The target is a bacterial YdhG-like domain-containing protein.

Target sequence: MSGKTTKKTAARKTTANEKTATVAKKPAARRVAKKAAKPSKAAARSSDPMSASERIDQKIASLGDWRGERLAEIRKLIHEVDPEVVEDWKWMGTPVWSHDGMYVLANPFKGKVKMTFFHGAQLPDPKKLFNADLKGGKWRAIDLREGDKLDTTALKALLRAAVDYNTTHSVPKSKGSRA

Starting minibinder: QSYNLTPEQQAFLERILRKLDPEGRLTVFIGLNQYQEAAKDGEATFEDFEAWIREEHPEVFENQ

None of these binders has been made or assayed; their structures and binding effects are all predictions.

## Mutant 1

N33->E and E37->N move a negative charge one turn along the binder's helix 2. The starting design has no reliable pose, so neither old residue has assignable contacts. The pair is predicted to destabilize the complex. The mutant's pose is also uncertain, leaving the cause open.

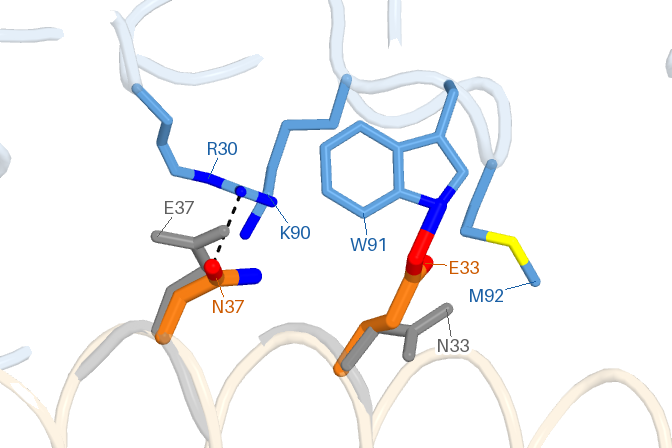
Binder N33->E and E37->N are overlaid near target R30, K90, W91 and M92, with old side chains gray, new ones orange and target residues blue. Throughout, dashed lines are the polar contacts of just the one model drawn; the description keeps to bonds found in a majority of the models.

## Mutant 2

T27->S and E37->A in helix 2, with F49->I in helix 3, shrink three binder side chains that have no established partners. The result is computed to be unfavorable, and no dependable contacts emerge to explain it.

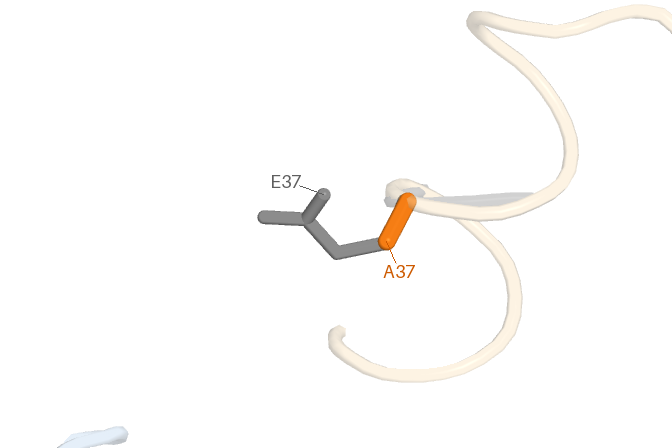
Binder E37->A is shown in overlay, with no target residue near enough to draw.

## Mutant 3

Q34->F replaces a helix 2 amide, whose contacts are unknown, with an aromatic ring. This is predicted to destabilize the complex. The binder still cannot be placed reliably, so the ring's fit cannot be judged.

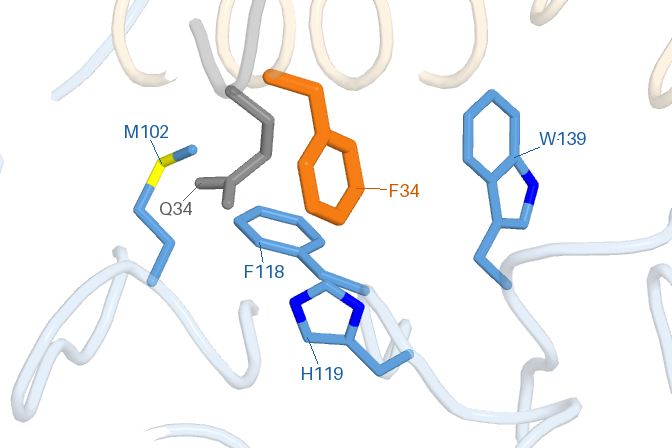
Binder Q34->F is overlaid near target M102, F118, H119 and W139.

## Mutant 4

T27->M and E37->V make two polar helix 2 positions, both without defined contacts, hydrophobic. The computed effect is unfavorable. The added nonpolar surface yields no clear binding mode to interpret.

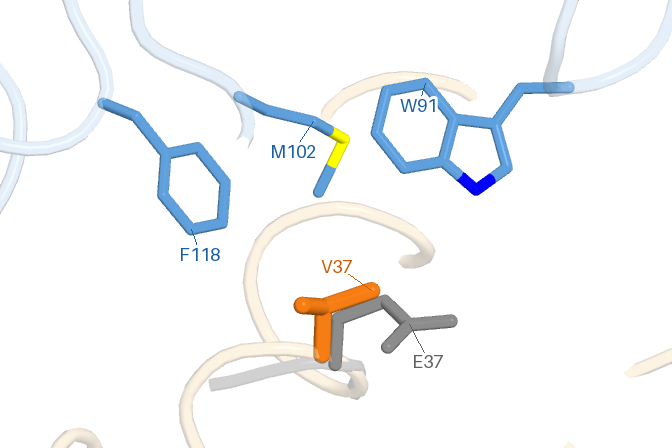
An overlay shows binder E37->V with target W91, M102 and F118.

## Mutant 5

T27->V, I30->D and A38->S redistribute polarity along helix 2, again at positions with unknown partners. Together they are predicted to destabilize the complex. The pose remains too uncertain to say why, and the starting sequence is still the best design so far.

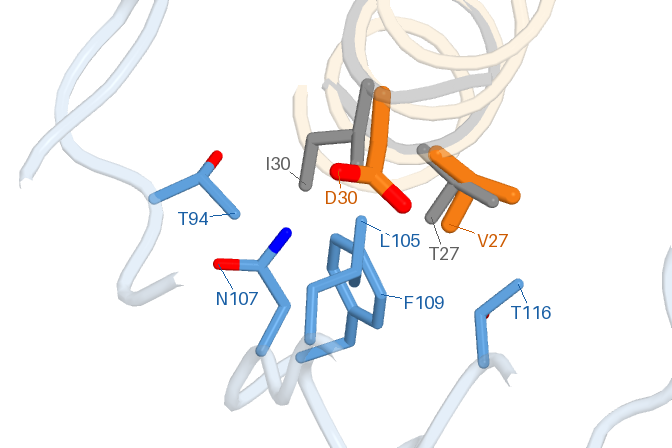
Binder I30->D and T27->V are overlaid near target T94, L105, N107, F109 and T116.

## Mutant 6

Q34->I exchanges the helix 2 glutamine, with its undefined contacts, for a branched hydrophobic residue. The substitution is predicted to stabilize the complex and is carried forward. The binder now has a defined pose, with I34 resting against target W91 and M92. In this sequence, a compact nonpolar side chain probably helps seat the helix on that hydrophobic pair.

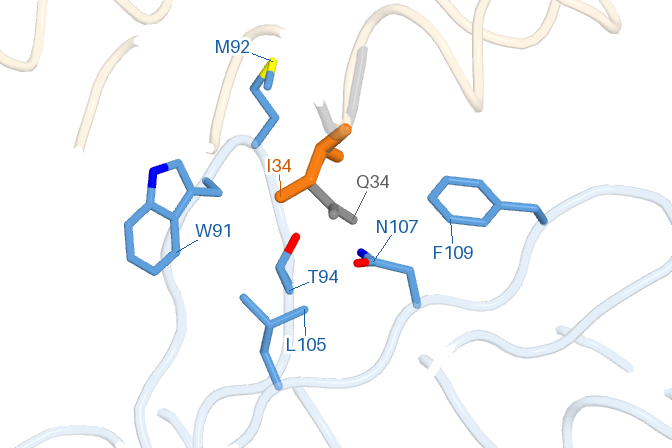
Binder Q34->I is shown with target W91, M92, T94, L105, N107 and F109.

## Mutant 7

I30->M and I34->L reshape two hydrophobic residues in helix 2. Binder I30 packs against target W91, F118 and W139, and I34 against W91 and M92. The pair is computed to be strongly unfavorable, and the pose becomes unreliable. Shape may matter here beyond hydrophobicity, though neither substitution can be blamed alone.

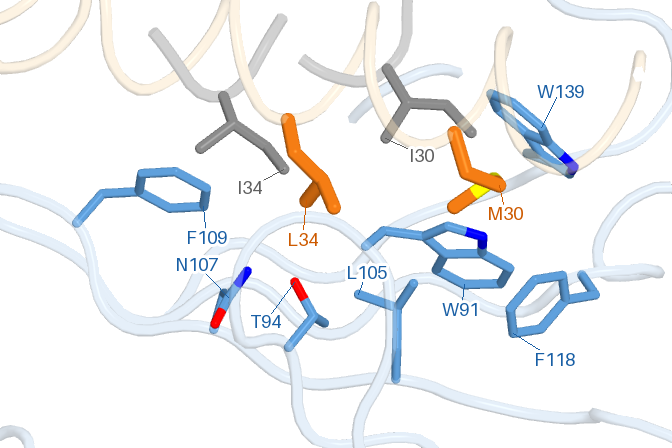
Binder I30->M and I34->L appear with target W91, T94, L105, N107, F109, F118 and W139.

## Mutant 8

H57->Y changes a binder loop residue that makes no lasting contact with the target. The predicted effect is essentially neutral, and the substitution is not kept. Y57 finds no steady partner either, which probably explains the indifference.

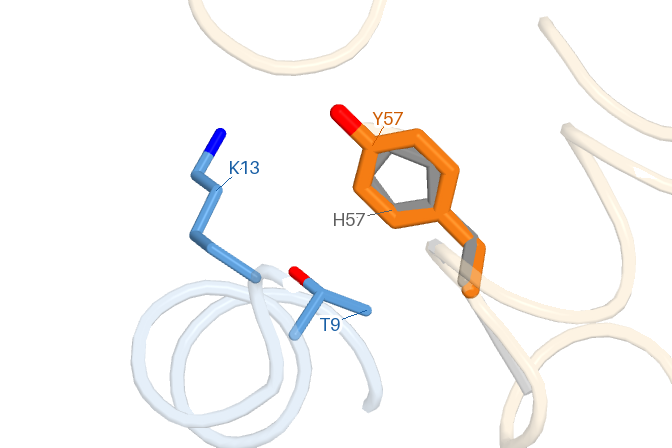
Binder H57->Y is overlaid near target T9 and K13.

## Mutant 9

I30->P puts proline in helix 2, where isoleucine meets target W91, F118 and W139. It is predicted to destabilize the complex, and the binder loses its defined placement. Proline lacks the backbone NH needed for a helical hydrogen bond, so it may distort the helix while also covering less of the aromatic patch.

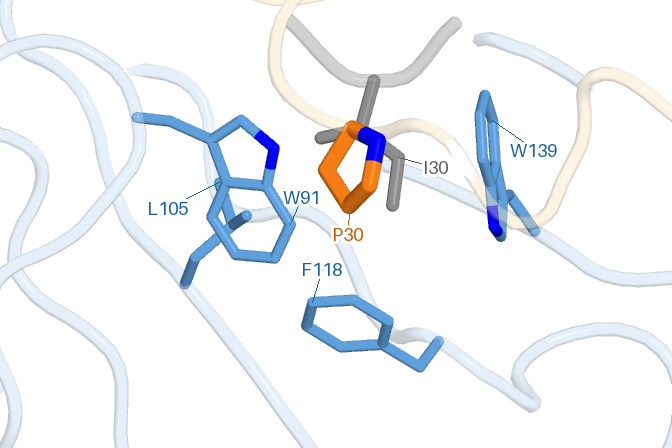
Binder I30->P is laid onto the earlier pose beside target W91, L105, F118 and W139.

## Mutant 10

T27->A comes with E43->W. Binder T27, in helix 2, lies against target W91 and makes a backbone hydrogen bond to it, while loop residue E43 only grazes target R67 and K110. The computed outcome is strongly unfavorable, with no trustworthy pose. Reduced packing on W91 or the bulky new loop residue could be responsible.

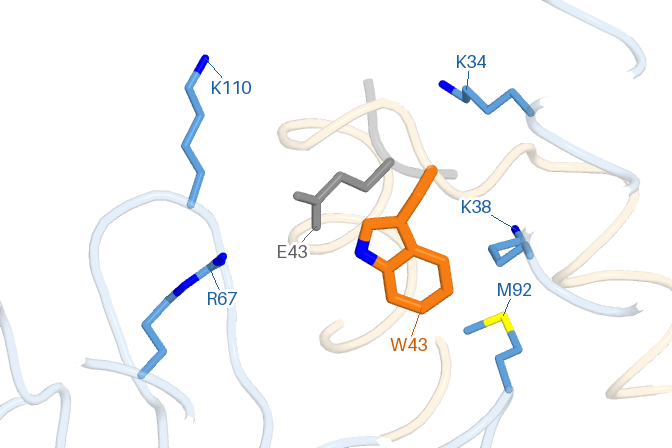
Binder E43->W is shown with target K34, K38, R67, M92 and K110.

## Mutant 11

Y35->D in helix 2 and F49->S in helix 3 remove two binder rings. Y35 brushes target M92, and F49 packs against it. The combination is predicted to destabilize the complex. The binder adopts a different pose, where D35 has no steady partner and S49 just reaches target W139. Losing the nonpolar cover over M92 is a plausible cause.

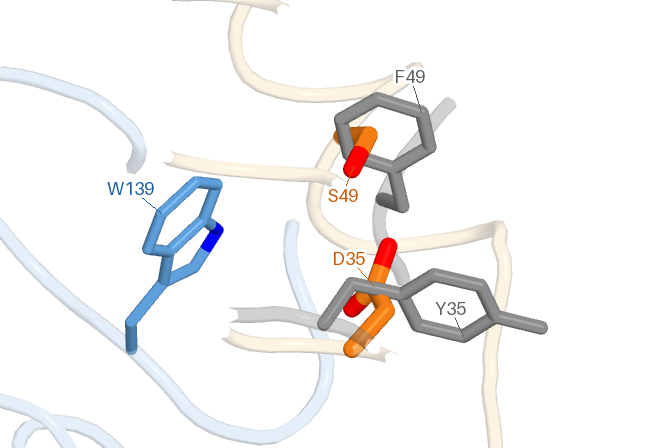
An overlay shows binder Y35->D and F49->S with target W139.

## Mutant 12

L26->K and I30->L alter successive turns of helix 2. Binder L26 leans on target W139, which I30 also contacts along with W91 and F118. A large destabilization is predicted, and no reliable pose remains. Leucine may fit the aromatic patch poorly, or the new lysine may be repelled by target K138; this mutant cannot separate the two.

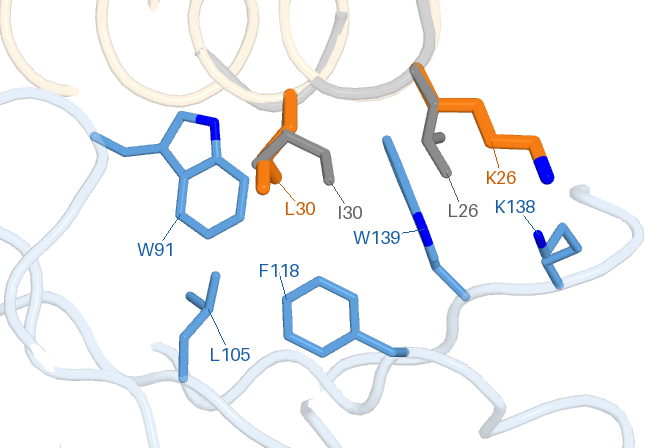
Binder L26->K and I30->L are laid onto the earlier pose beside target W91, L105, F118, K138 and W139.

## Mutant 13

L26->E places an acid where the binder's leucine packs against target W139. This is computed to be favorable, and E26 joins I34 in the best design so far. E26 lies along target K138 and forms a salt bridge with it, while binder D41 gains a hydrogen bond to the backbone of target K110. These polar contacts apparently outweigh the lost packing.

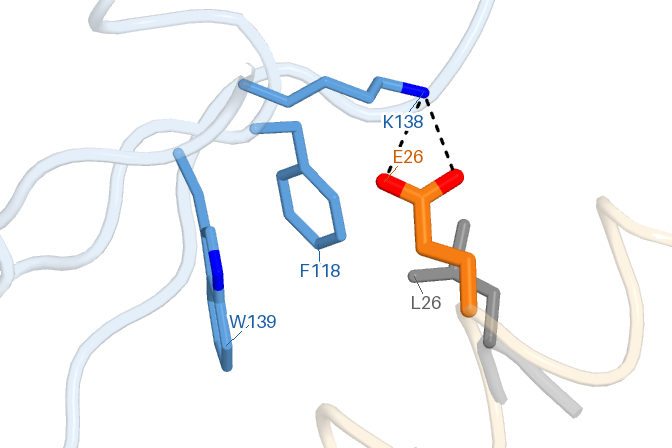
Binder L26->E appears with target F118, K138 and W139.

## Mutant 14

I30->P is now made with E26 present, again replacing the isoleucine that contacts target W91, F118 and W139. It is predicted to destabilize the complex greatly, leaving the pose undefined. The nearby acid seemingly cannot compensate for a disturbed helix or lost packing on the rings.

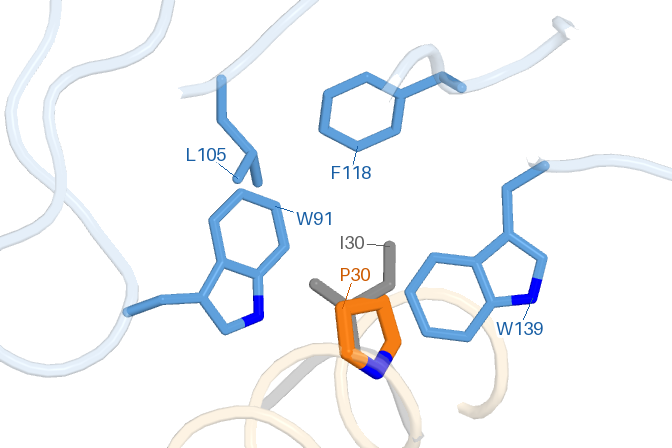
Binder I30->P is superimposed on the earlier pose with target W91, L105, F118 and W139.

## Mutant 15

D48->E lengthens a helix 3 acid that lightly touches target M92, and H57->Y changes the binder loop residue that has no steady partner. The pair is predicted to stabilize the complex, and both are kept. The pose shifts, yet E48 still only skims M92 and Y57 makes no lasting contact, so the contacts do not explain the gain. The earlier neutrality of H57->Y hints at a role for E48, but that substitution is never tried alone.

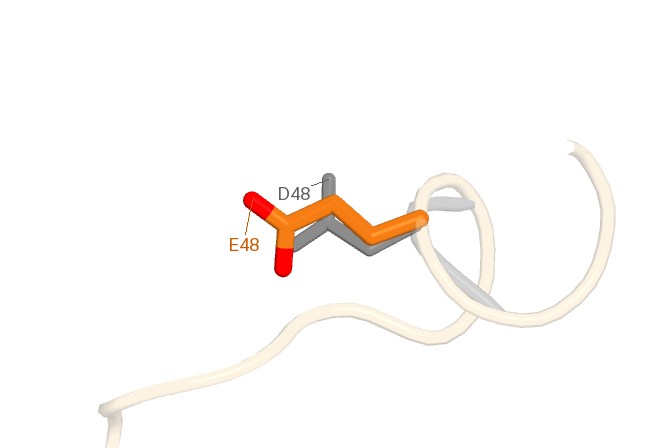
An overlay shows binder D48->E, with no target residue close enough to include.

## Mutant 16

T27->D, I34->Q and D41->G span helix 2. In the best design so far, T27 packs against target W91 and makes a backbone hydrogen bond to it. Binder I34 contacts target W91, M92, T94 and N107, and binder D41 rests against target K110. The trio is computed to be favorable and is carried forward.

In a shifted pose, D27 keeps the backbone bond, adds another hydrogen bond to W91 and forms a salt bridge with target K90. Q34 packs against target T94 and L105 and hydrogen-bonds to N107. G41 hardly reaches K110, but binder E43 now bonds to that lysine's backbone, while binder E26 loses its salt bridge to target K138. The new polar network probably outweighs the losses and may give glutamine a setting it lacked at the start. No single substitution can take the credit.

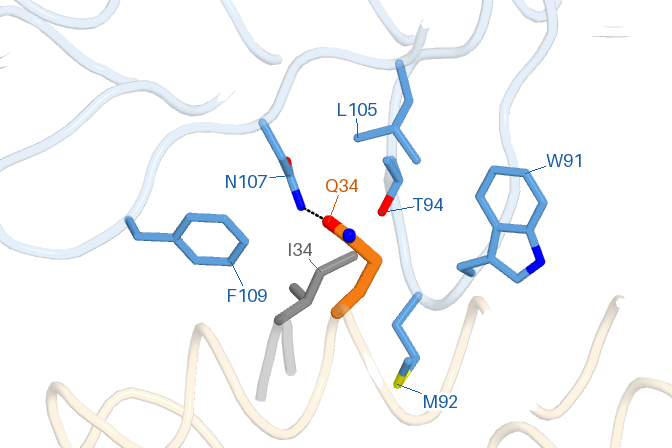
Binder I34->Q is shown with target W91, M92, T94, L105, N107 and F109.

## What the predictions favor

Mutant 16 is the best design overall, predicted to form a far more stable complex than the start. It carries L26->E, T27->D, D41->G, D48->E and H57->Y, with position 34 back at glutamine.

Final sequence: QSYNLTPEQQAFLERILRKLDPEGREDVFIGLNQYQEAAKGGEATFEEFEAWIREEYPEVFENQ

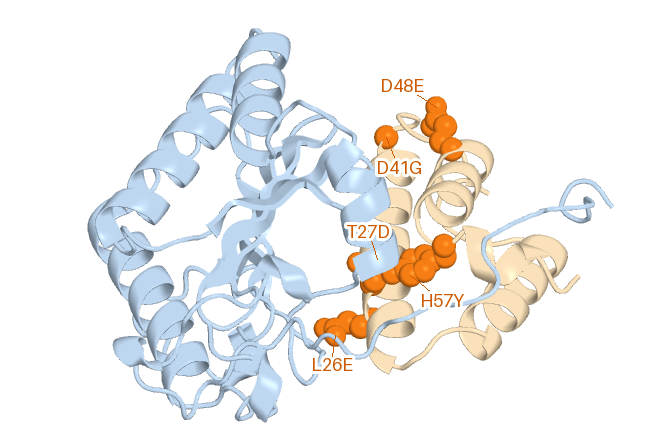
The final complex shows the target in pale blue and the binder in pale orange, with side chains that differ from the start as orange spheres.

The predictions favor a hydrophobic center carried mainly by helix 2. Binder I30 sits against target W91, F118 and W139, with binder F29 and N33 also covering W139 and binder A38 meeting target F109. From helix 3, the rings of F49 and W52 cover target M92, and W52 also reaches W91. Position 34 depends on context: isoleucine is favored in the starting sequence, while glutamine, bonded to target N107, is accommodated alongside D27 and G41.

Around this center, the modelled interface favors acids facing the target's lysines. Binder D27 pairs with K90, E37 pairs with K112 and K114 despite lying near target D133, and E43 bonds to the backbone of K110. Glutamate is also favored over leucine at binder position 26, although its salt bridge does not persist.

The predictions argue most clearly against replacing binder I30, especially with proline. Every mutant that removes binder E37, E43 or F49 is also computed to be unfavorable, though each carries other substitutions, so those warnings are less certain.